# A nanobody on a thioredoxin family protein

The surface this nanobody covers runs from the target's N-terminal loop onto a charged helix and across a neighbouring strand, with hydrophobic side chains scattered among polar ones. The target is a thioredoxin family protein from Metamycoplasmataceae. All structures here are computed, and every verdict on binding rests on a prediction rather than a measurement.

Target sequence: MFSLLKFKEAEEFIKNNPNNIIYLLFTTNWCGDCHMMMPICESVSYEYSNHDNISFIQVDAEEAGIFRKDSPYKVERVPTHVFIKNSKIRSIMYEYITKDIIINEIDQLRYEK

Starting nanobody: QVQLVETGGGLVQPGGSLKLSCAASGSTSSIGAIGWYRQAPGKQRELVATMFNGRGFISEDSVKGRFTISRDNAKNTVYLQMNSLKPEDTAVYYCNARARGFFLQEYWGQGTQVTVSS

Predicted complex (target, then binder):
């Protein structure tokens, strides 16, 4: 299940949990596509609820001060979907994406050698 | 609909220890992250420690190695163990909880005073 973290908290979690796969979702309060994505993203999180090494984090991009700013997360639009493994960004996707795209990305990271 | 109650603050000498408790009640299943902030006189409130996804971490460098955060899930209670206390740790300590979901919703406790003085 997704949890809202401050940007500093999210960065500390990423650094301190290198063995975790992290689905990091950047949103804003005014973002309509974020509202449409919410049920889809939560549905994905429930499918992995028994995987303690997969974490689901939401950060408000404006509160973090990185919306359309130069950063490694490249939060150019919202929602921005960032997939992390070994404390490194592995992929970035934008706006509406399907449940299957999200599951495929998480599973590729889970089985990567 | 979440209430947070802090206990365990007080006056302690440098080098001493305190254990703060934050008991959560109400819609506690909606809590995604819970932790501690502190605010010293004349300073901005700062993040100290967070409990998220069963893992605790310290966010303030000056207290790493001295403070530990833990949780008792059965009691919906989060603890901040504070060891080797220094005068600069003097502050009001606030419990903070953030809800699960995609919209910011925060809950704050009333705060508990910690005073470290010779």
């Amino acid at each position: 299940m997704f949890s809202l973290l401050k940007f500093k908290e999210a960065e500390e979690f990423i650094k301190n949990n290198p063995n975790n796969i992290i689905y990091l979702l950047f949103t804003t309060n005014w973002c309509g596509d974020c509202h449409m994505m919410m049920p889809i993203c939560e549905s994905v999180s429930y499918e992995y609820s028994n995987h303690d090494n997969i974490s689901f984090i939401q950060v408000d991009a404006e509160e973090a001060g990185i919306f359309r700013k130069d950063s490694p997360y490249k939060v150019e639009r919202v929602p921005t979907h960032v997939f992390i493994k070994n404390s490194k960004i592995r992929s970035i996707m934008y706006e509406y994406i399907t449940k299957d795209i999200i599951i495929n990305e998480i599973d590729q990271l889970r089985y990567e050698k | 609909q979440v209430q947070l109650v802090e206990t365990g603050g007080g006056l302690v000498q440098p080098g001493g220890s305190l254990k703060l408790s934050c008991a959560a009640s109400g819609s506690t299943s909606s809590i995604g992250a819970i932790g501690w902030y502190r605010q010293a006189p004349g300073k901005q409130r700062e993040l100290v420690a967070t409990m998220f996804n069963g893992r605790g971490f310290i966010s303030e460098d000056s207290v790493k190695g001295r403070f530990t955060i833990s949780r008792d899930n059965a009691k919906n209670t989060v603890y901040l163990q504070m060891n080797s206390l220094k005068p600069e740790d003097t502050a009001v300590y606030y419990c903070n909880a953030r809800a699960r979901g995609f919209f910011l919703q925060e809950y704050w406790g009333q705060g508990t005073q910690v005073t470290v003085s010779s």

Residues are numbered sequentially along each chain, not by an antibody scheme. Each trial makes a mutation in the parent, the best nanobody up to that point, and is judged against it.

## CDR2 and CDR1

Does F52->R, in CDR2, weaken or strengthen binding? It is predicted to weaken it greatly. The parent's ring lies against target S3, L5, F13 and I57, a mostly hydrophobic patch where a charge is probably unwelcome. The variant cannot be placed reliably, so its own contacts are unknown.

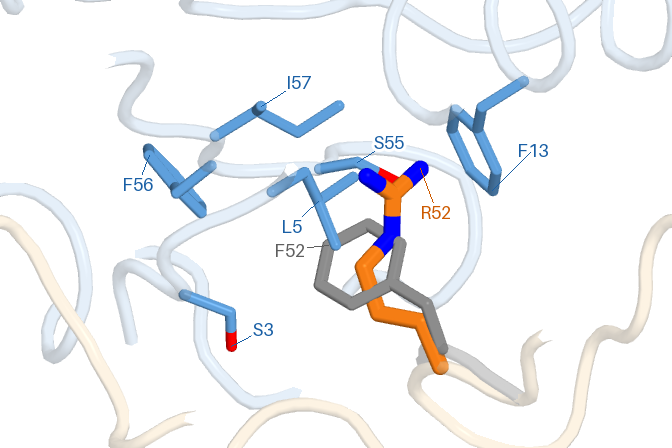
F52->R laid onto the parent's pose near target L5, F13 and I57, with the old side chain gray, the new one orange and target residues blue. The close-ups each come from a single predicted structure, whose polar contacts are dashed; a bond that most other predictions lack is treated as absent in the text.

What would you expect F57->T, also in CDR2, to do to binding? The prediction is that it weakens. The phenylalanine covers target E12 and F13, and threonine is probably too short to do the same, though the variant has no trustworthy pose to confirm this.

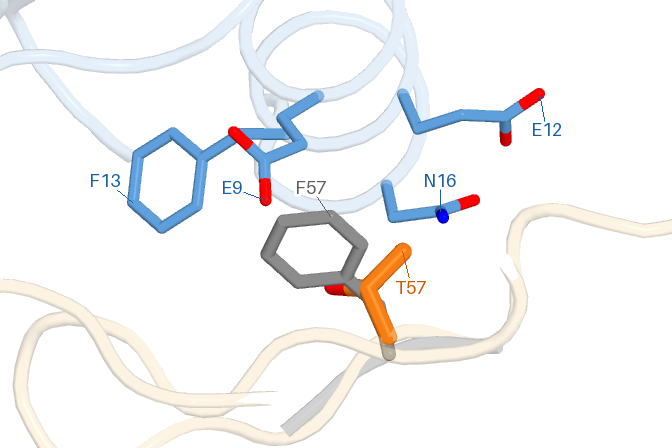
F57->T beside target E9, E12, F13 and N16.

Would G32->P, in CDR1, compromise the nanobody's hold? Yes, severely, according to the prediction. The glycine only grazes target S3, and the variant's placement is uncertain, so contacts explain little. Proline may forbid a backbone shape that the loop needs.

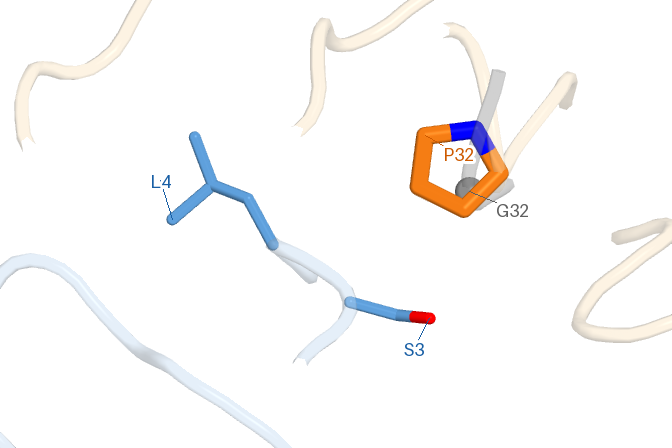
G32->P beside target S3 and L4.

## The base of CDR3 and the CDR2 face

After R98->A, in CDR3, does the nanobody bind more or less avidly? Far less avidly, the model suggests. The arginine forms a salt bridge with target E9. Alanine gives up both charge and bulk, and with no dependable pose, either loss could be responsible.

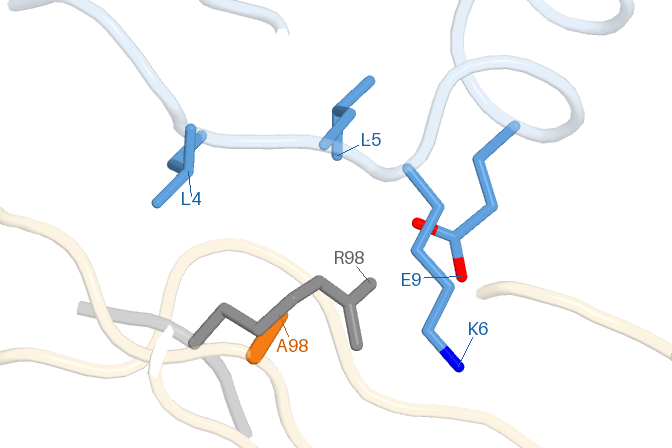
R98->A beside target L4, L5, K6 and E9.

Does A99->T, next along CDR3, raise, lower or preserve binding? It lowers predicted binding. The alanine makes only glancing contact with target L4, and the variant's pose is unresolved. A branched side chain might disturb the loop, but the contacts do not say.

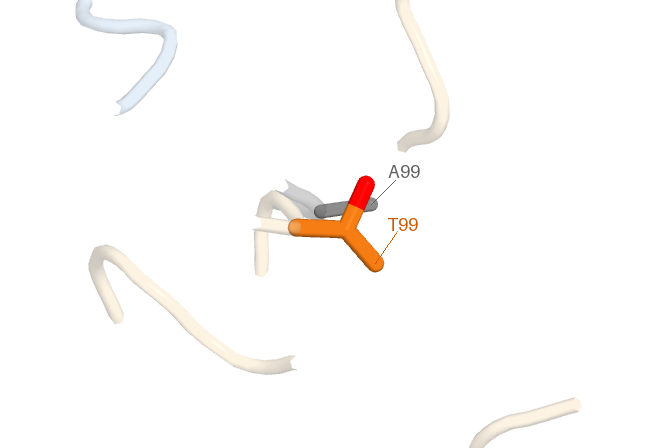
A99->T, with no target residue close enough to be drawn.

Back in CDR2, does F52->V weaken or strengthen binding? In the prediction it weakens it, and no reliable pose emerges. Valine is hydrophobic, but probably lacks the reach of a flat ring across target L5, F13 and I57.

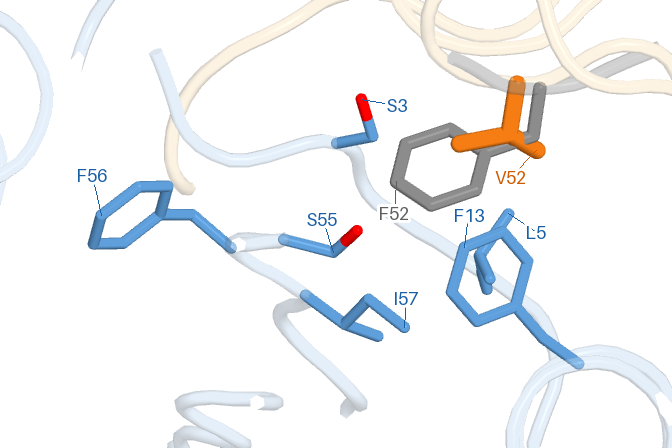
F52->V beside target S3, L5, F13 and I57.

What should R100->D, in CDR3, do to the strength of binding? It is expected to reduce it. The arginine rests against target M1, a contact that a short, negative aspartate would plausibly lose. The variant's position is too uncertain to separate length from charge.

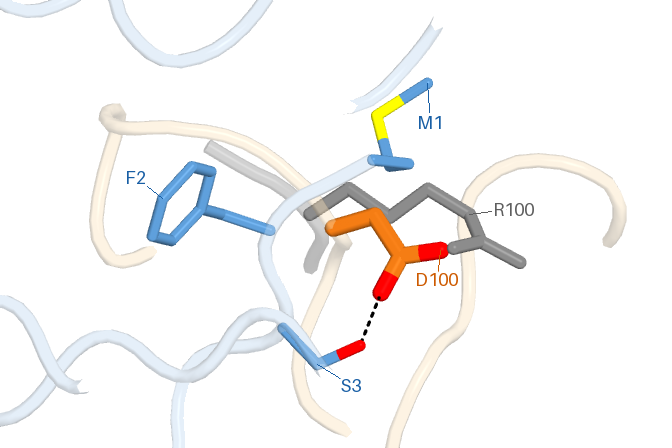
R100->D beside target M1, F2 and S3.

Would F52->S loosen the nanobody's grip? Yes, the modelled grip is looser, again without a credible pose. Serine is small and polar, and presumably leaves the patch around target L5 and F13 uncovered.

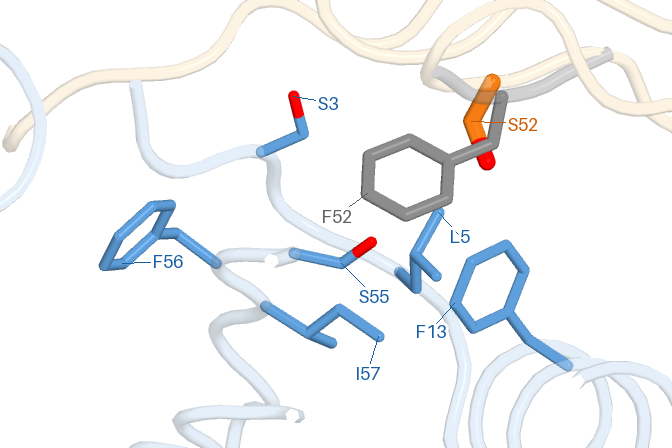
F52->S laid onto the parent's pose near target S3, L5, F13 and I57.

With S59->N, in CDR2, is binding more or less avid? Less avid, by the prediction. The serine hydrogen bonds to target K8 through its backbone, which asparagine could also do. The variant cannot be positioned with confidence, and the loss remains unexplained.

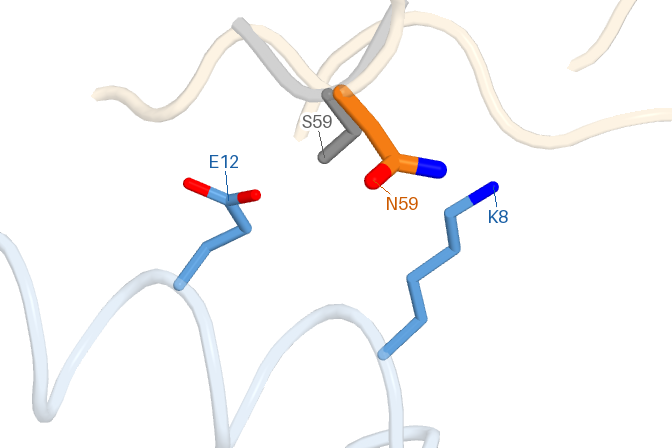
S59->N beside target K8 and E12.

## Around the CDR3 and CDR2 loops

Does F103->N, in CDR3, raise, lower or preserve binding? It raises predicted binding greatly, and this variant becomes the parent. The phenylalanine only brushes target L4 and M38, and the asparagine just brushes L4, so the explanation probably lies elsewhere.

Framework Y37 now hydrogen bonds to target E9 in place of binder T50. Binder N53 trades its bond to target S55 for bonds to target S3 and the M1 backbone, and binder K64 no longer sits near the like charge of target K15. Removing a poorly buried ring may let the whole interface settle differently.

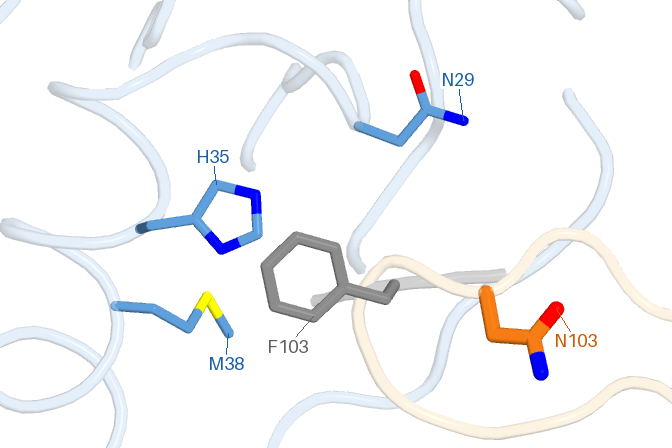
F103->N beside target N29, H35 and M38.

Does R55->M, in CDR2, weaken or strengthen binding? Neither: predicted binding is steady, and the parent stays. The arginine hydrogen bonds to target S55 and the backbone of target H51, D52 and I54, whereas methionine leans on target F13. The hydrophobic contact may compensate, or those bonds may be worth little so near solvent.

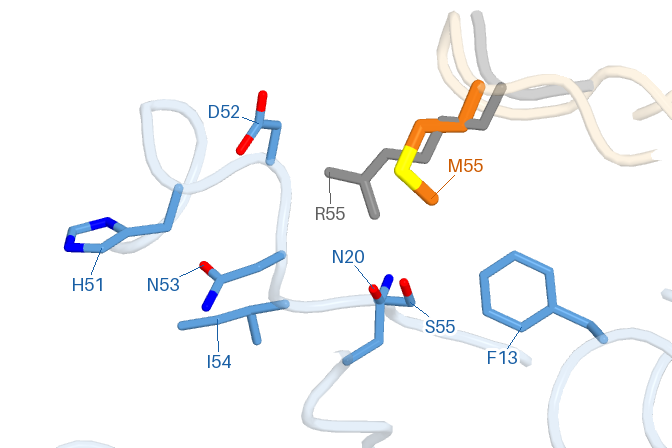
R55->M beside target F13, H51, D52, I54 and S55.

What would you expect of F52->H? It is predicted to make little difference, and is not kept. Histidine still lies against target S3, L5 and F13, losing I57 but adding a hydrogen bond to S3. Elsewhere, binder R55 loses hydrogen bonds while CDR3 gains contacts with target L4 and N29. Since arginine, valine and serine all fare worse here, a flat ring seems to matter, although they are tested in the earlier parent.

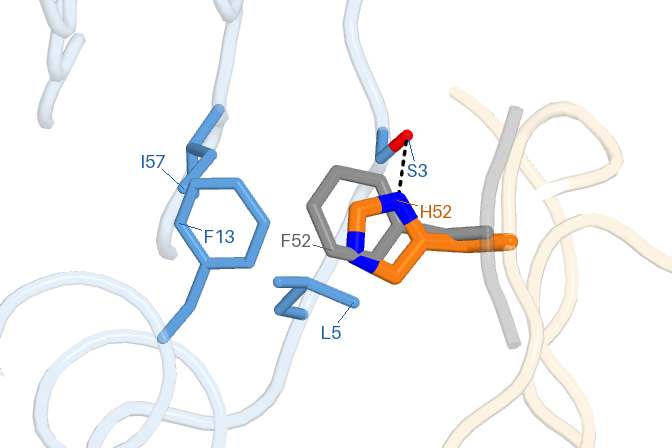
F52->H beside target S3, L5, F13 and I57.

Would R98->L compromise the hold on the target? Probably not, as the modelled hold is about the same, and the parent is retained. In this parent, the arginine touches target L4 and K6 and forms a salt bridge with target E63, but also sits near K6's positive charge. Leucine gives up both attraction and repulsion and nestles against target L4 and L5. Set beside the alanine result in the earlier parent, this suggests that bulk matters more than charge.

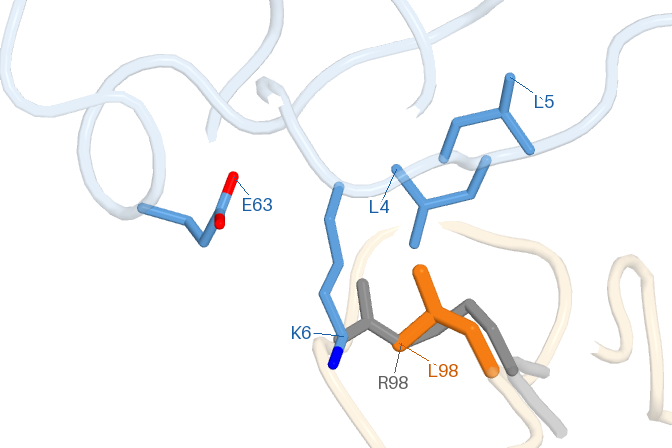
R98->L beside target L4, L5, K6 and E63.

After N53->S, in CDR2, does the nanobody bind more or less avidly? More avidly, the prediction says, and the mutation joins F103->N in the parent. Serine keeps the hydrogen bond to target S3 and drops the one to the target M1 backbone, while framework L47 gains contact with target E12. The smaller side chain may allow a closer fit, despite the lost bond.

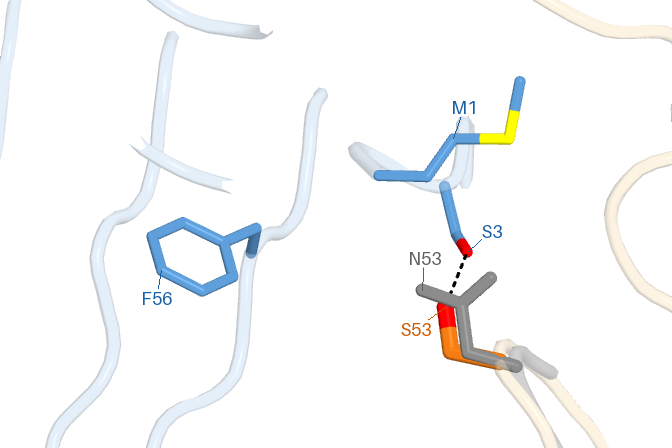
N53->S beside target M1, S3 and F56.

## The tip and stem of CDR3

Does G101->V raise, lower or preserve binding? It lowers it in the prediction. The glycine's backbone hydrogen bonds to target Q58. Valine touches target F2 and Q58 but loses that bond, and binder L47 and S59 come away from target E12. A side chain here seems to prop the nanobody out of its seat.

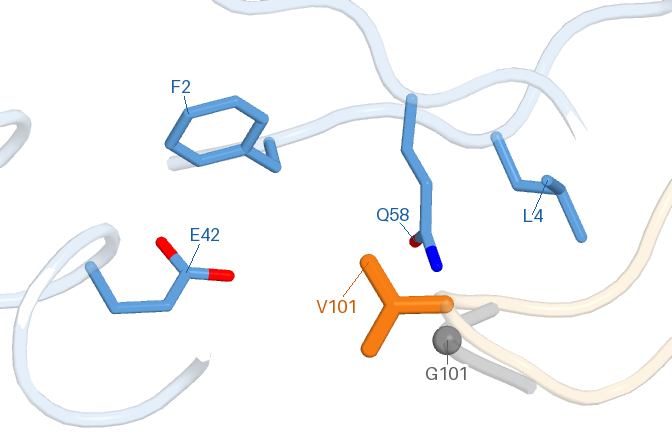
G101->V beside target F2, L4, E42 and Q58.

Does F102->A weaken or strengthen binding? Predicted binding weakens sharply. The ring sits among target T27, N29, C34, H35 and M38, while alanine reaches only H35 and M38. Distant contacts rearrange too, with binder Y37 losing its bond to target E9 and binder S53 its bond to target S3. The ring appears to anchor the whole arrangement.

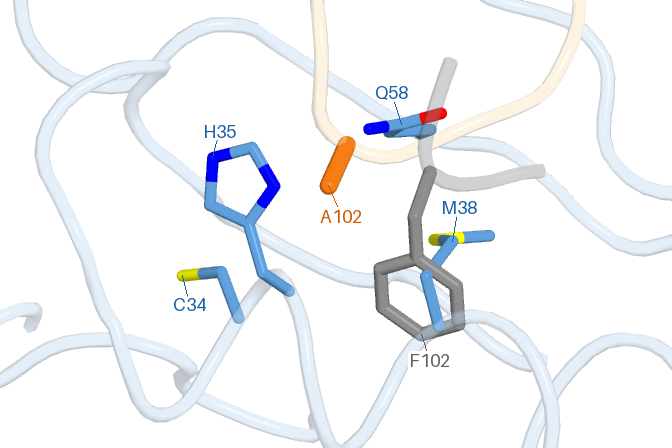
F102->A near target C34, H35, M38 and Q58, with the parent laid onto the new pose.

What would E106->R do to the strength of binding? It is predicted to cut it drastically. The glutamate lies against target K6 and forms a salt bridge with it. With arginine the nanobody adopts a different pose, in which the new residue touches target M1 and pairs with target E42. Repulsion from K6 probably disfavors the original arrangement.

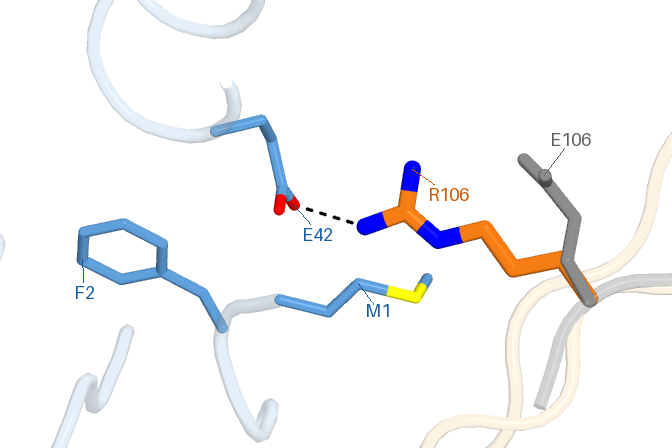
E106->R near target M1, F2 and E42, with the parent laid onto the new pose.

Would F102->Y compromise the hold? Yes, the computed hold is much weaker. Of the phenylalanine's partners, tyrosine keeps only target M38. The pose shifts, and the bonds from binder Y37 and S53 disappear, as they do with alanine. The added hydroxyl probably does not fit, suggesting a site that is particular about both size and polarity.

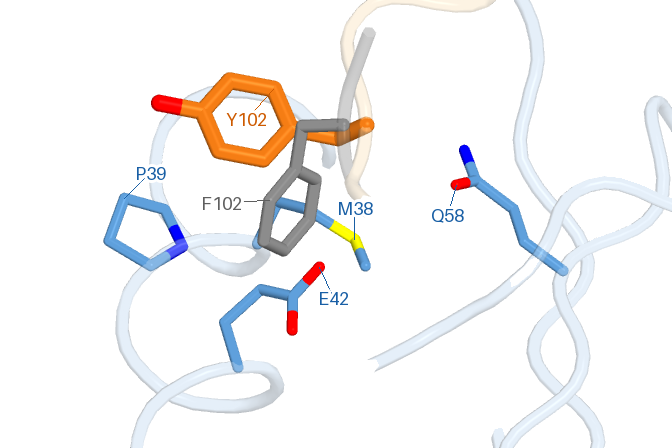
F102->Y near target M38, P39, E42 and Q58, with the parent laid onto the new pose.

After E106->Y, is binding more or less avid? Far less avid, as modelled. Tyrosine still touches target K6 and adds a hydrogen bond to target E63, but the salt bridge is gone, and binder D61 ends up near the like charge of target E12. Together with the arginine result, this points to a need for negative charge opposite K6.

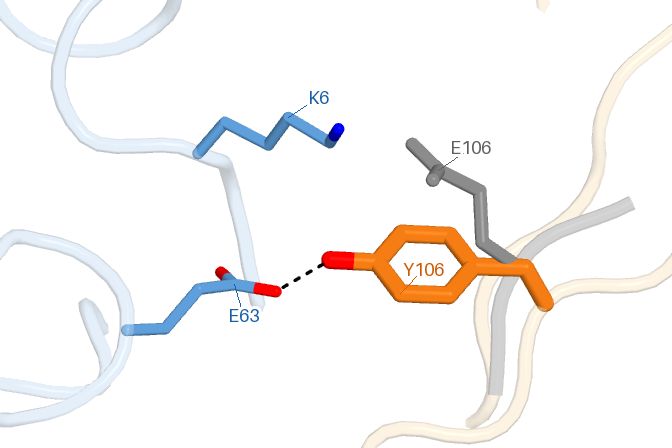
E106->Y beside target K6 and E63.

## What the target wants

The best design overall carries F103->N and N53->S. It is predicted to bind far better than the starting nanobody, though its modelled interface is only moderately certain.

Final nanobody: QVQLVETGGGLVQPGGSLKLSCAASGSTSSIGAIGWYRQAPGKQRELVATMFSGRGFISEDSVKGRFTISRDNAKNTVYLQMNSLKPEDTAVYYCNARARGFNLQEYWGQGTQVTVSS

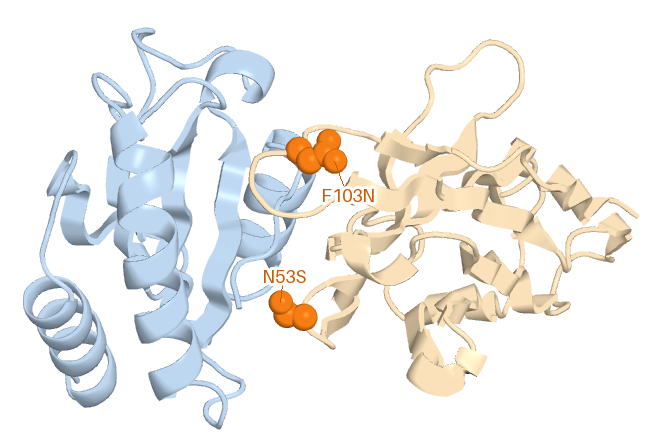
The whole final complex, with the target pale blue, the nanobody pale orange and the side chains that differ from the start as orange spheres.

The predictions favor an interface carried by a few rings and a salt bridge. Binder position 102 wants phenylalanine, set among target C34, H35 and M38. Position 52 wants a flat ring, phenylalanine or histidine, over target L5 and F13, and position 57 prefers phenylalanine to threonine against target E12 and F13. Position 106 wants a negative side chain facing target K6.

Around these, the predictions favor a small hydrogen-bonding serine at binder position 53 beside target S3, and asparagine over a loosely held ring at 103. Position 98 seems to need bulk, from arginine or leucine, and position 55 accepts arginine or methionine. Binder G32, S59, A99, R100 and G101 each outperform the one replacement tried. The predictions argue against shrinking the anchoring rings, putting arginine at 52, adding a hydroxyl at 102, constraining or enlarging those loop glycines, and removing or reversing the charge opposite target K6.